The target was Mini-ribonuclease 3 from Bacillota: MDCIFEISQKLTEEEALKLPPLSLAFIGDSVQSLYERSLVTIGSSDPTGKLHTLVTEKVKAVSQADKVKGLIELMTESEQDLFRRARNAKIHTSAKHAEIGEYRYASGFEAVIGFLYLTGQTKRLKQFLS

The starting binder was this nanobody: QVQLVESGGALVQPGGSLRLSCAASGFTGSIVSERWYRQAPGKEREWVAGIRAALGVASYEDSVKGRFTISRDDARNTVYLQMNSLKPEDTAVYYCAALIYDYARKKPYRLYWGQGTQVTVSS

Co-folded model of the target and the binder:
């Protein structure tokens, strides 16, 4: 019985770290969004006012780059290196829109999330997203 | 000075219950999330449960789902871990951690840790 909520082929850490950092961030963005939307949806089952509170929390989470600094202690050395590489990626690229400062700050965290997802580290994923 | 103070650890028989508390103080601003970790002798510290302060939505490590409940009291800046159906493998030092936004700091987002409380489950 396959679990449709897990990828069918996990990468080793070595394999995942060979992927471009922004490709990992691409996946991590989706994983983080799915998790955040799931939390908002679950919370919306509460009687009153909670949807507004959940939207307010999500809006604060949009500017999460500085919050990630408080979570660095949870990262291994490899994860911190990936974070830095993803945050700094594409400075020399001609893709102007990909260099918007706020997206750069978030890309590092998303790359770590994508790395954890593709290597099947679900427990660590919940730890960073909680 | 930001302080996290755990309490409630005890010796309990298998199948028993305990409630751990962790009170946060000494900051200006807000708690973003709170977490419980545990560390058994000779093992690495592991995440047990977490809760988003404003959302109130909790998440759990698979081995404690259905037995442990994390909750918080906003007025007291206190997080709780209700532990039911305790097993010998739950024996550990339990640590709370909080991601706090503190307006008074140059680096306002930080993860703070308590000093831990011992939980022992044995017959």

The site was mostly helical. The binder's CDR1 and CDR2 met the target's terminal residue, S130, with CDR2 also reaching target E36 and L39. CDR3 lay along the target helix from D66 to L74, and the framework faced target K123, K126 and Q127. I'll number each chain sequentially, without an antibody scheme, and residues belong to the binder unless I assign them to the target. Every structure and binding effect here was computed, and none should be taken as a laboratory result.

Let's begin with the starting nanobody as the running best. The first design combined Y109N and L111Q in CDR3, where Y109 had rested against target D66 and K67, and L111 against target L74. Predicted binding was far weaker. The binder could not be placed reliably, so there were no new contacts to read. Losing two largely nonpolar side chains probably loosened CDR3 from the helix, though I can't divide the blame.

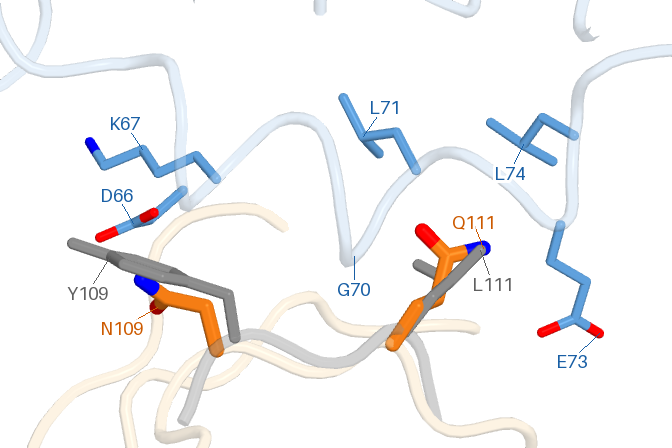
Y109N and L111Q laid onto the earlier pose, with old side chains gray, new ones orange, and target residues including D66, K67 and L74 blue. Throughout, dashed lines are the polar contacts of just the one model drawn; the text goes by what most predictions agree on, which may be fewer bonds.

Next came R35A and V57N. R35, in CDR1, had hydrogen-bonded to the backbone of target S130, while V57, in CDR2, had leaned on target L39. This pair also made predicted binding much weaker, with no dependable pose. Alanine cannot replace arginine's hydrogen bond, and asparagine is a poor partner for leucine, so either edit could have been responsible.

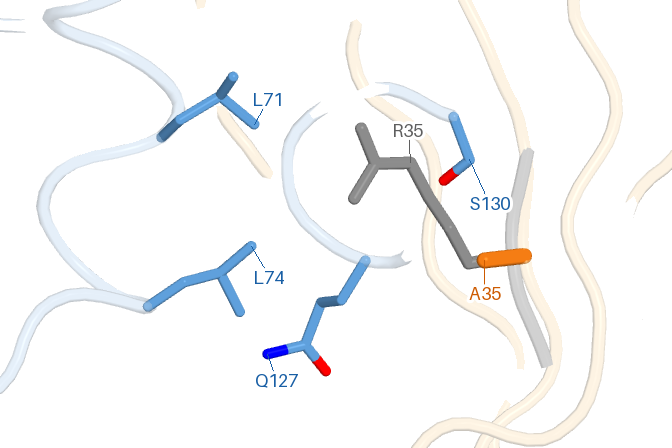
R35A laid onto the earlier pose, near target Q127 and S130.

The third design carried L111G alone, removing the side chain that had touched target L74. Predicted binding weakened sharply, and the binder's placement became uncertain. Here we can assign the effect to one position. Glycine probably gave up a useful hydrophobic contact, and it may also have made CDR3 too flexible.

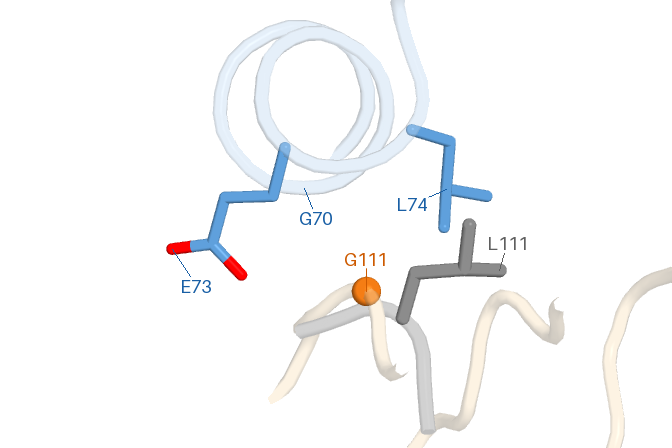
L111G beside target G70, E73 and L74.

In CDR2, R52F was paired with S59R. R52 had formed a salt bridge with target E36 and hydrogen bonds to the backbone of target L129 and S130, whereas S59 had only brushed target Y35 and S130. The result was far weaker predicted binding and no trustworthy pose. A wholly nonpolar ring may have suited those polar partners badly, or the long arginine at 59 may have crowded the interface.

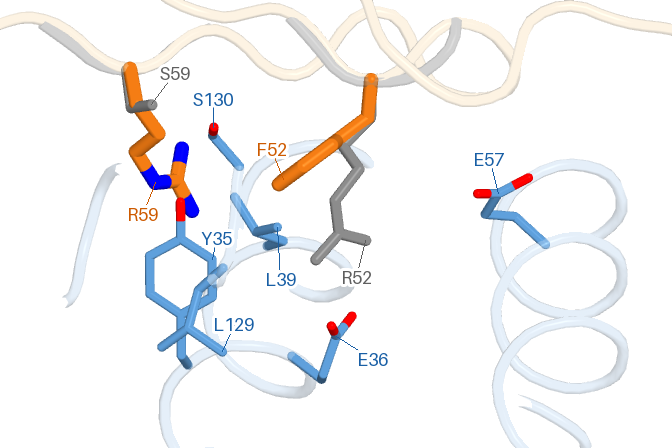
R52F and S59R laid onto the earlier pose, near target Y35, E36, L129 and S130.

Then came R105T and R110H in CDR3. R105 had made no lasting contact, and R110 had just grazed target G70. Predicted binding was stronger, and this design became the running best. Neither new residue touched the target steadily, although the backbone of Y60 gained a hydrogen bond to target K126. Contacts at the edited positions did not explain the gain.

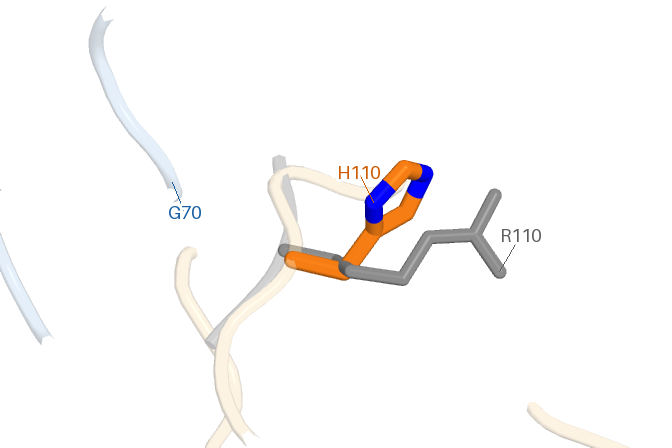
R110H with target G70.

On that background, Y109A removed the ring that had lain against target D66 and K67. Predicted binding strengthened again, and the edit was carried forward. The backbone of A109 now hydrogen-bonded to the backbone of target D66 and G70, while P108 settled against target D66 and K69. The small side chain probably let the loop approach the helix more closely. That also suggested that the first design had suffered from something other than simply losing the ring.

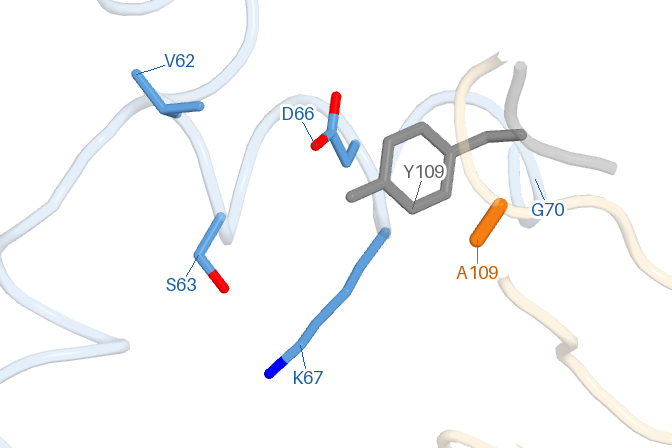
Y109A among target residues including D66, K67 and G70.

The following design joined V32Y with L111V. V32, in CDR1, had touched target K67, and L111 by now rested on both target E73 and L74. Predicted binding was about the same, so neither edit was kept. Y32 added a hydrogen bond to target K67, but V111 hardly reached the helix, and W113 lost its hydrogen bond to target E73. A gain and a loss may have cancelled.

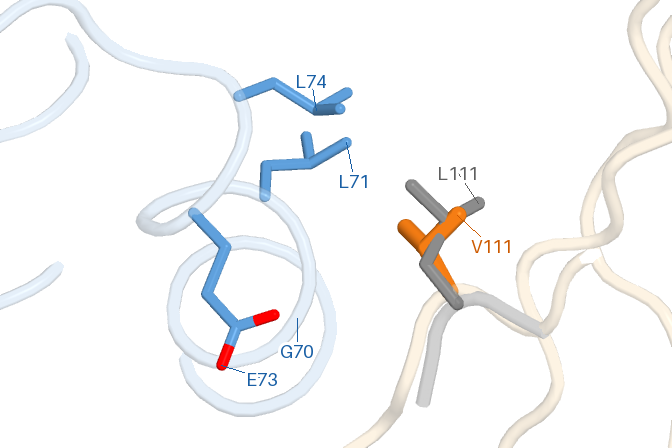
L111V facing target G70, L71, E73 and L74.

S33Q lengthened a CDR1 residue that had made only glancing contact with target S130. Against the running best, predicted binding was far weaker. No reliable pose emerged, but my inference is that glutamine found too little room near the end of the target chain. A residue can touch very little and still need to be small.

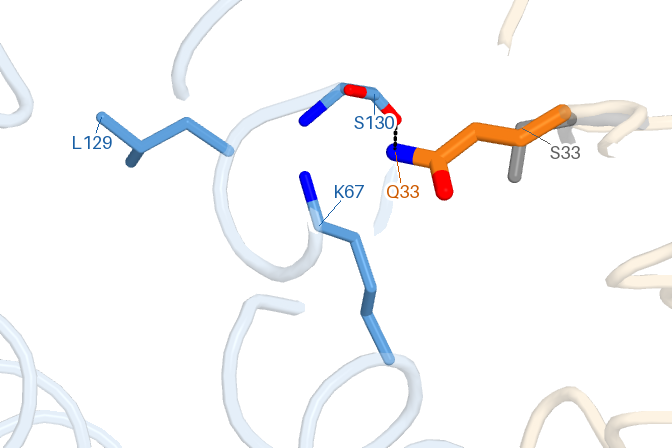
S33Q near target K67, L129 and S130.

G50Y and L111N were made together. G50, in CDR2, had scarcely touched target S130, while L111 had covered target E73 and L74. Much weaker binding was predicted, without a settled placement. Tyrosine may have been too bulky for a glycine's space, and asparagine probably could not replace leucine's hydrophobic contact.

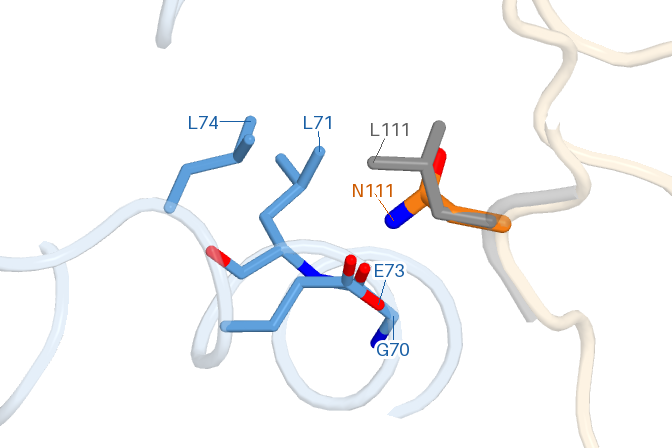
L111N laid onto the earlier pose, beside target G70, L71, E73 and L74.

P108Y replaced the CDR3 proline that had sat against target D66 and K69. Predicted binding was essentially unchanged, and the running best kept its proline. Tyrosine touched the same target residues, suggesting that this position could accommodate a larger ring without profiting from it.

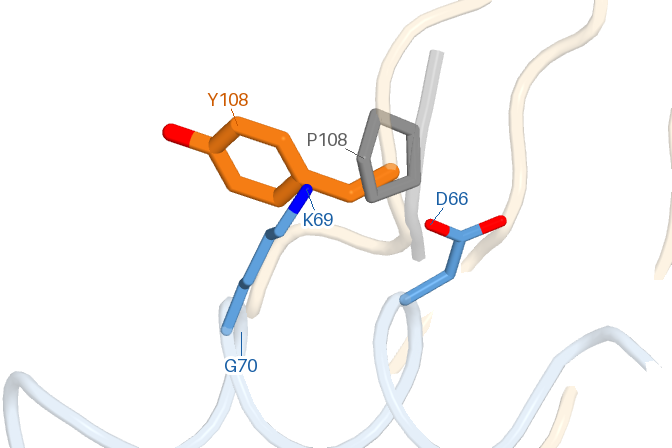
P108Y beside target D66, K69 and G70.

Another design combined R35L and L111S, changing the arginine bonded to the backbone of target S130 and the leucine lying on target E73 and L74. Predicted binding came out far weaker, and the pose was unresolved. Both edits plausibly mismatched their surroundings, one putting a hydrocarbon in place of a hydrogen-bond donor and the other a small polar group against a target leucine.

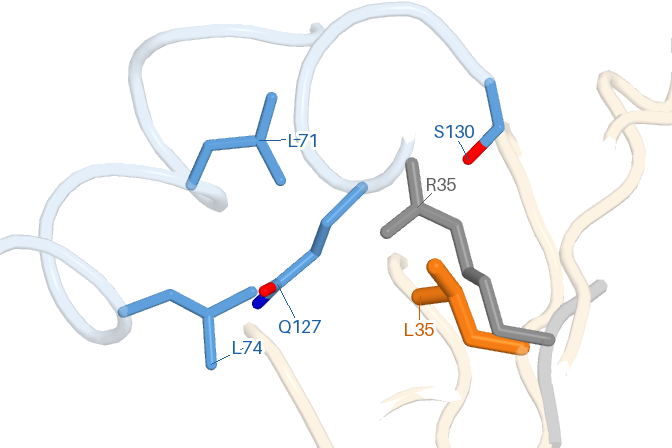
R35L with target L71, L74, Q127 and S130.

R35G and R52K then altered both arginines near the target's chain end. R35 had held the backbone of target S130, and R52 had engaged target E36, L129 and S130. Once more, predicted binding was much weaker, with no pose to trust. Lysine preserved the charge at 52, but glycine left nothing at 35. Every design lacking R35 had fared badly, which pointed to its importance, although each carried a second edit.

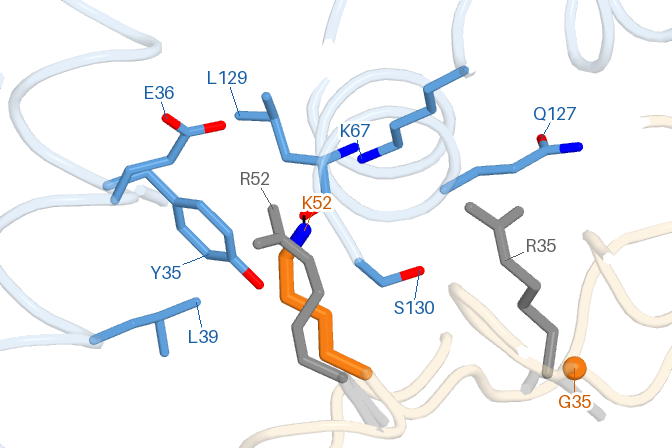
R35G and R52K among target residues including E36, L129 and S130.

R52H came with Y101K. R52 had supplied the salt bridge to target E36, and Y101, in CDR3, had only skimmed target D66. Predicted binding stayed about level, leaving the running best in place. H52 lost that bridge and rested on target L39, while K101 formed a salt bridge with target D66 and touched target V62. V32 and L55 also gained contacts. So R52 was replaceable in this setting, perhaps because the new interactions compensated.

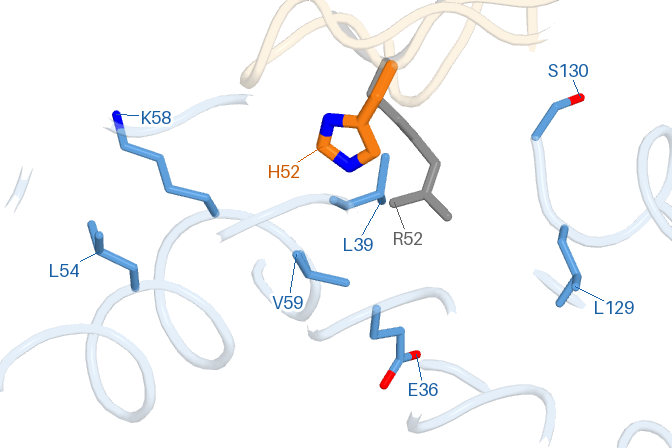
R52H with target residues including E36, L39 and S130.

V32Y returned, this time with H110R, which restored the starting arginine. V32 had rested on target K67, and H110 had lightly touched target G70. Stronger binding was predicted, and both edits entered the running best. Y32 lay against target K67 and hydrogen-bonded to it, R110 remained marginal, and P108 lost contact with target D66. The tyrosine's bond, now with L111 intact, seemed the likeliest reason, though neither edit was tested alone.

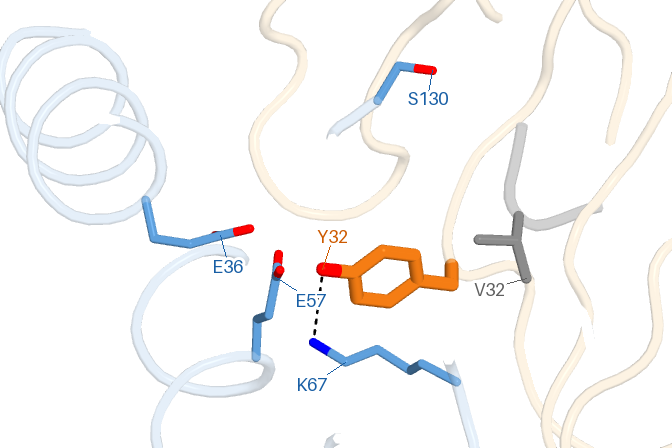
V32Y near target E36, E57, K67 and S130.

Back in CDR2, G50D and L55V changed the glycine that had grazed target S130 and a leucine that had pressed on target L39. Predicted binding was far weaker. D50 hydrogen-bonded to target S130, and R35 gained a bond to the backbone of target Q127, but V55 made no steady contact. Hydrogen bonds also vanished from Y32 to target K67, Y60 to target K126, and A109 to target D66. The new bonds may have come at the price of shifting the whole binder.

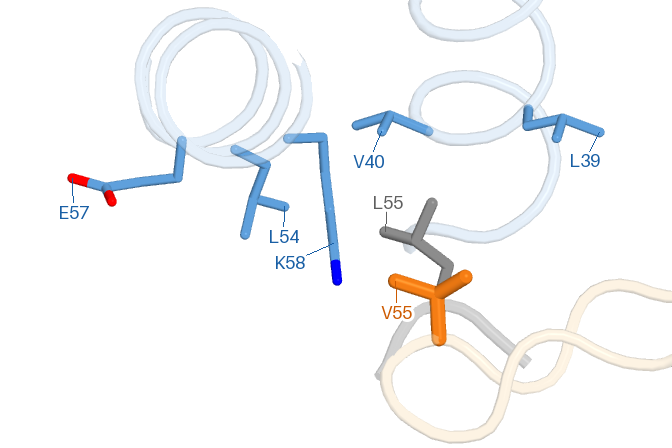
L55V with target residues including L39, V40 and K58.

A54Y put a large ring at a CDR2 position that had no steady contact with the target. Predicted binding was weaker. Y54 found no lasting partner either, and the hydrogen bonds from Y32 to target K67 and from A109 to target D66 were lost. The effect was probably indirect, since local contacts did not account for it.

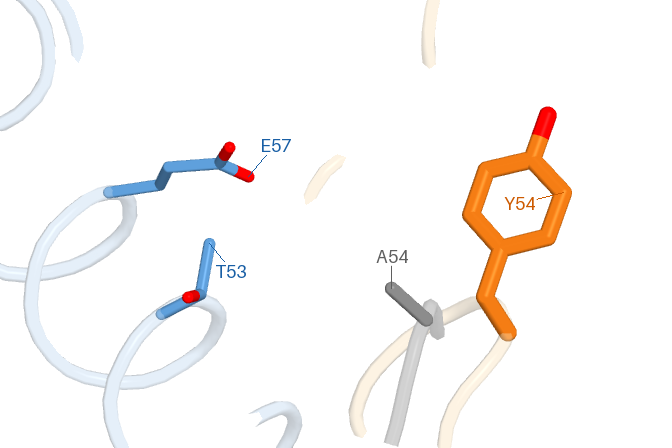
A54Y with target T53 and E57.

The best design overall was therefore the one produced by V32Y and H110R. It differed from the start by V32Y, R105T and Y109A, its interface was confidently modelled, and its predicted binding was far stronger than the starting nanobody's.

Its sequence was: QVQLVESGGALVQPGGSLRLSCAASGFTGSIYSERWYRQAPGKEREWVAGIRAALGVASYEDSVKGRFTISRDDARNTVYLQMNSLKPEDTAVYYCAALIYDYATKKPARLYWGQGTQVTVSS

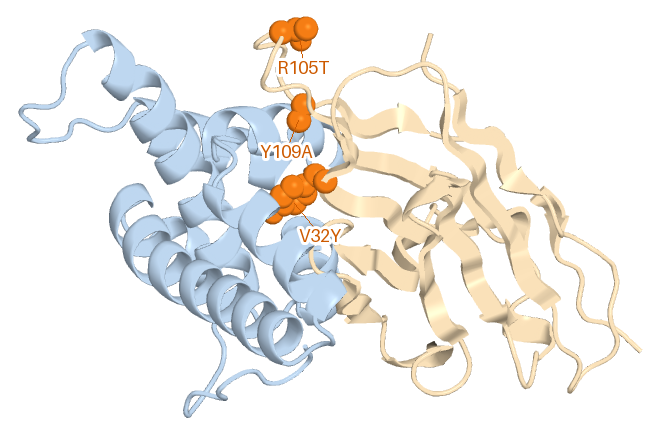
The whole final complex, with the target pale blue, the binder pale orange, and the side chains changed by V32Y, R105T and Y109A as orange spheres.

So what did this target want from a binder? Along the target helix from D66 to L74, the predictions favored leucine at 111 for hydrophobic contact, alanine at 109 for a close backbone approach, and probably tyrosine at 32 to bond with target K67. At the target's chain end they favored hydrogen-bond donors, R35 and R52, with the latter also pairing with target E36. Nonpolar L55 and V57 covered target L39. In the framework, aromatic Y37, W47 and W113 supplied contacts, and acidic E46 and D62 met target K123 and K126, although none of these was varied.

The predictions went against glycine at 111, glutamine at 33 and tyrosine at 54. With less certainty, because the edits came in pairs, they also disfavored polar residues at 111 or 57, losing R35, shortening L55 and enlarging G50. What they favored was a close fit across the whole site, and an added hydrogen bond was no guarantee of that.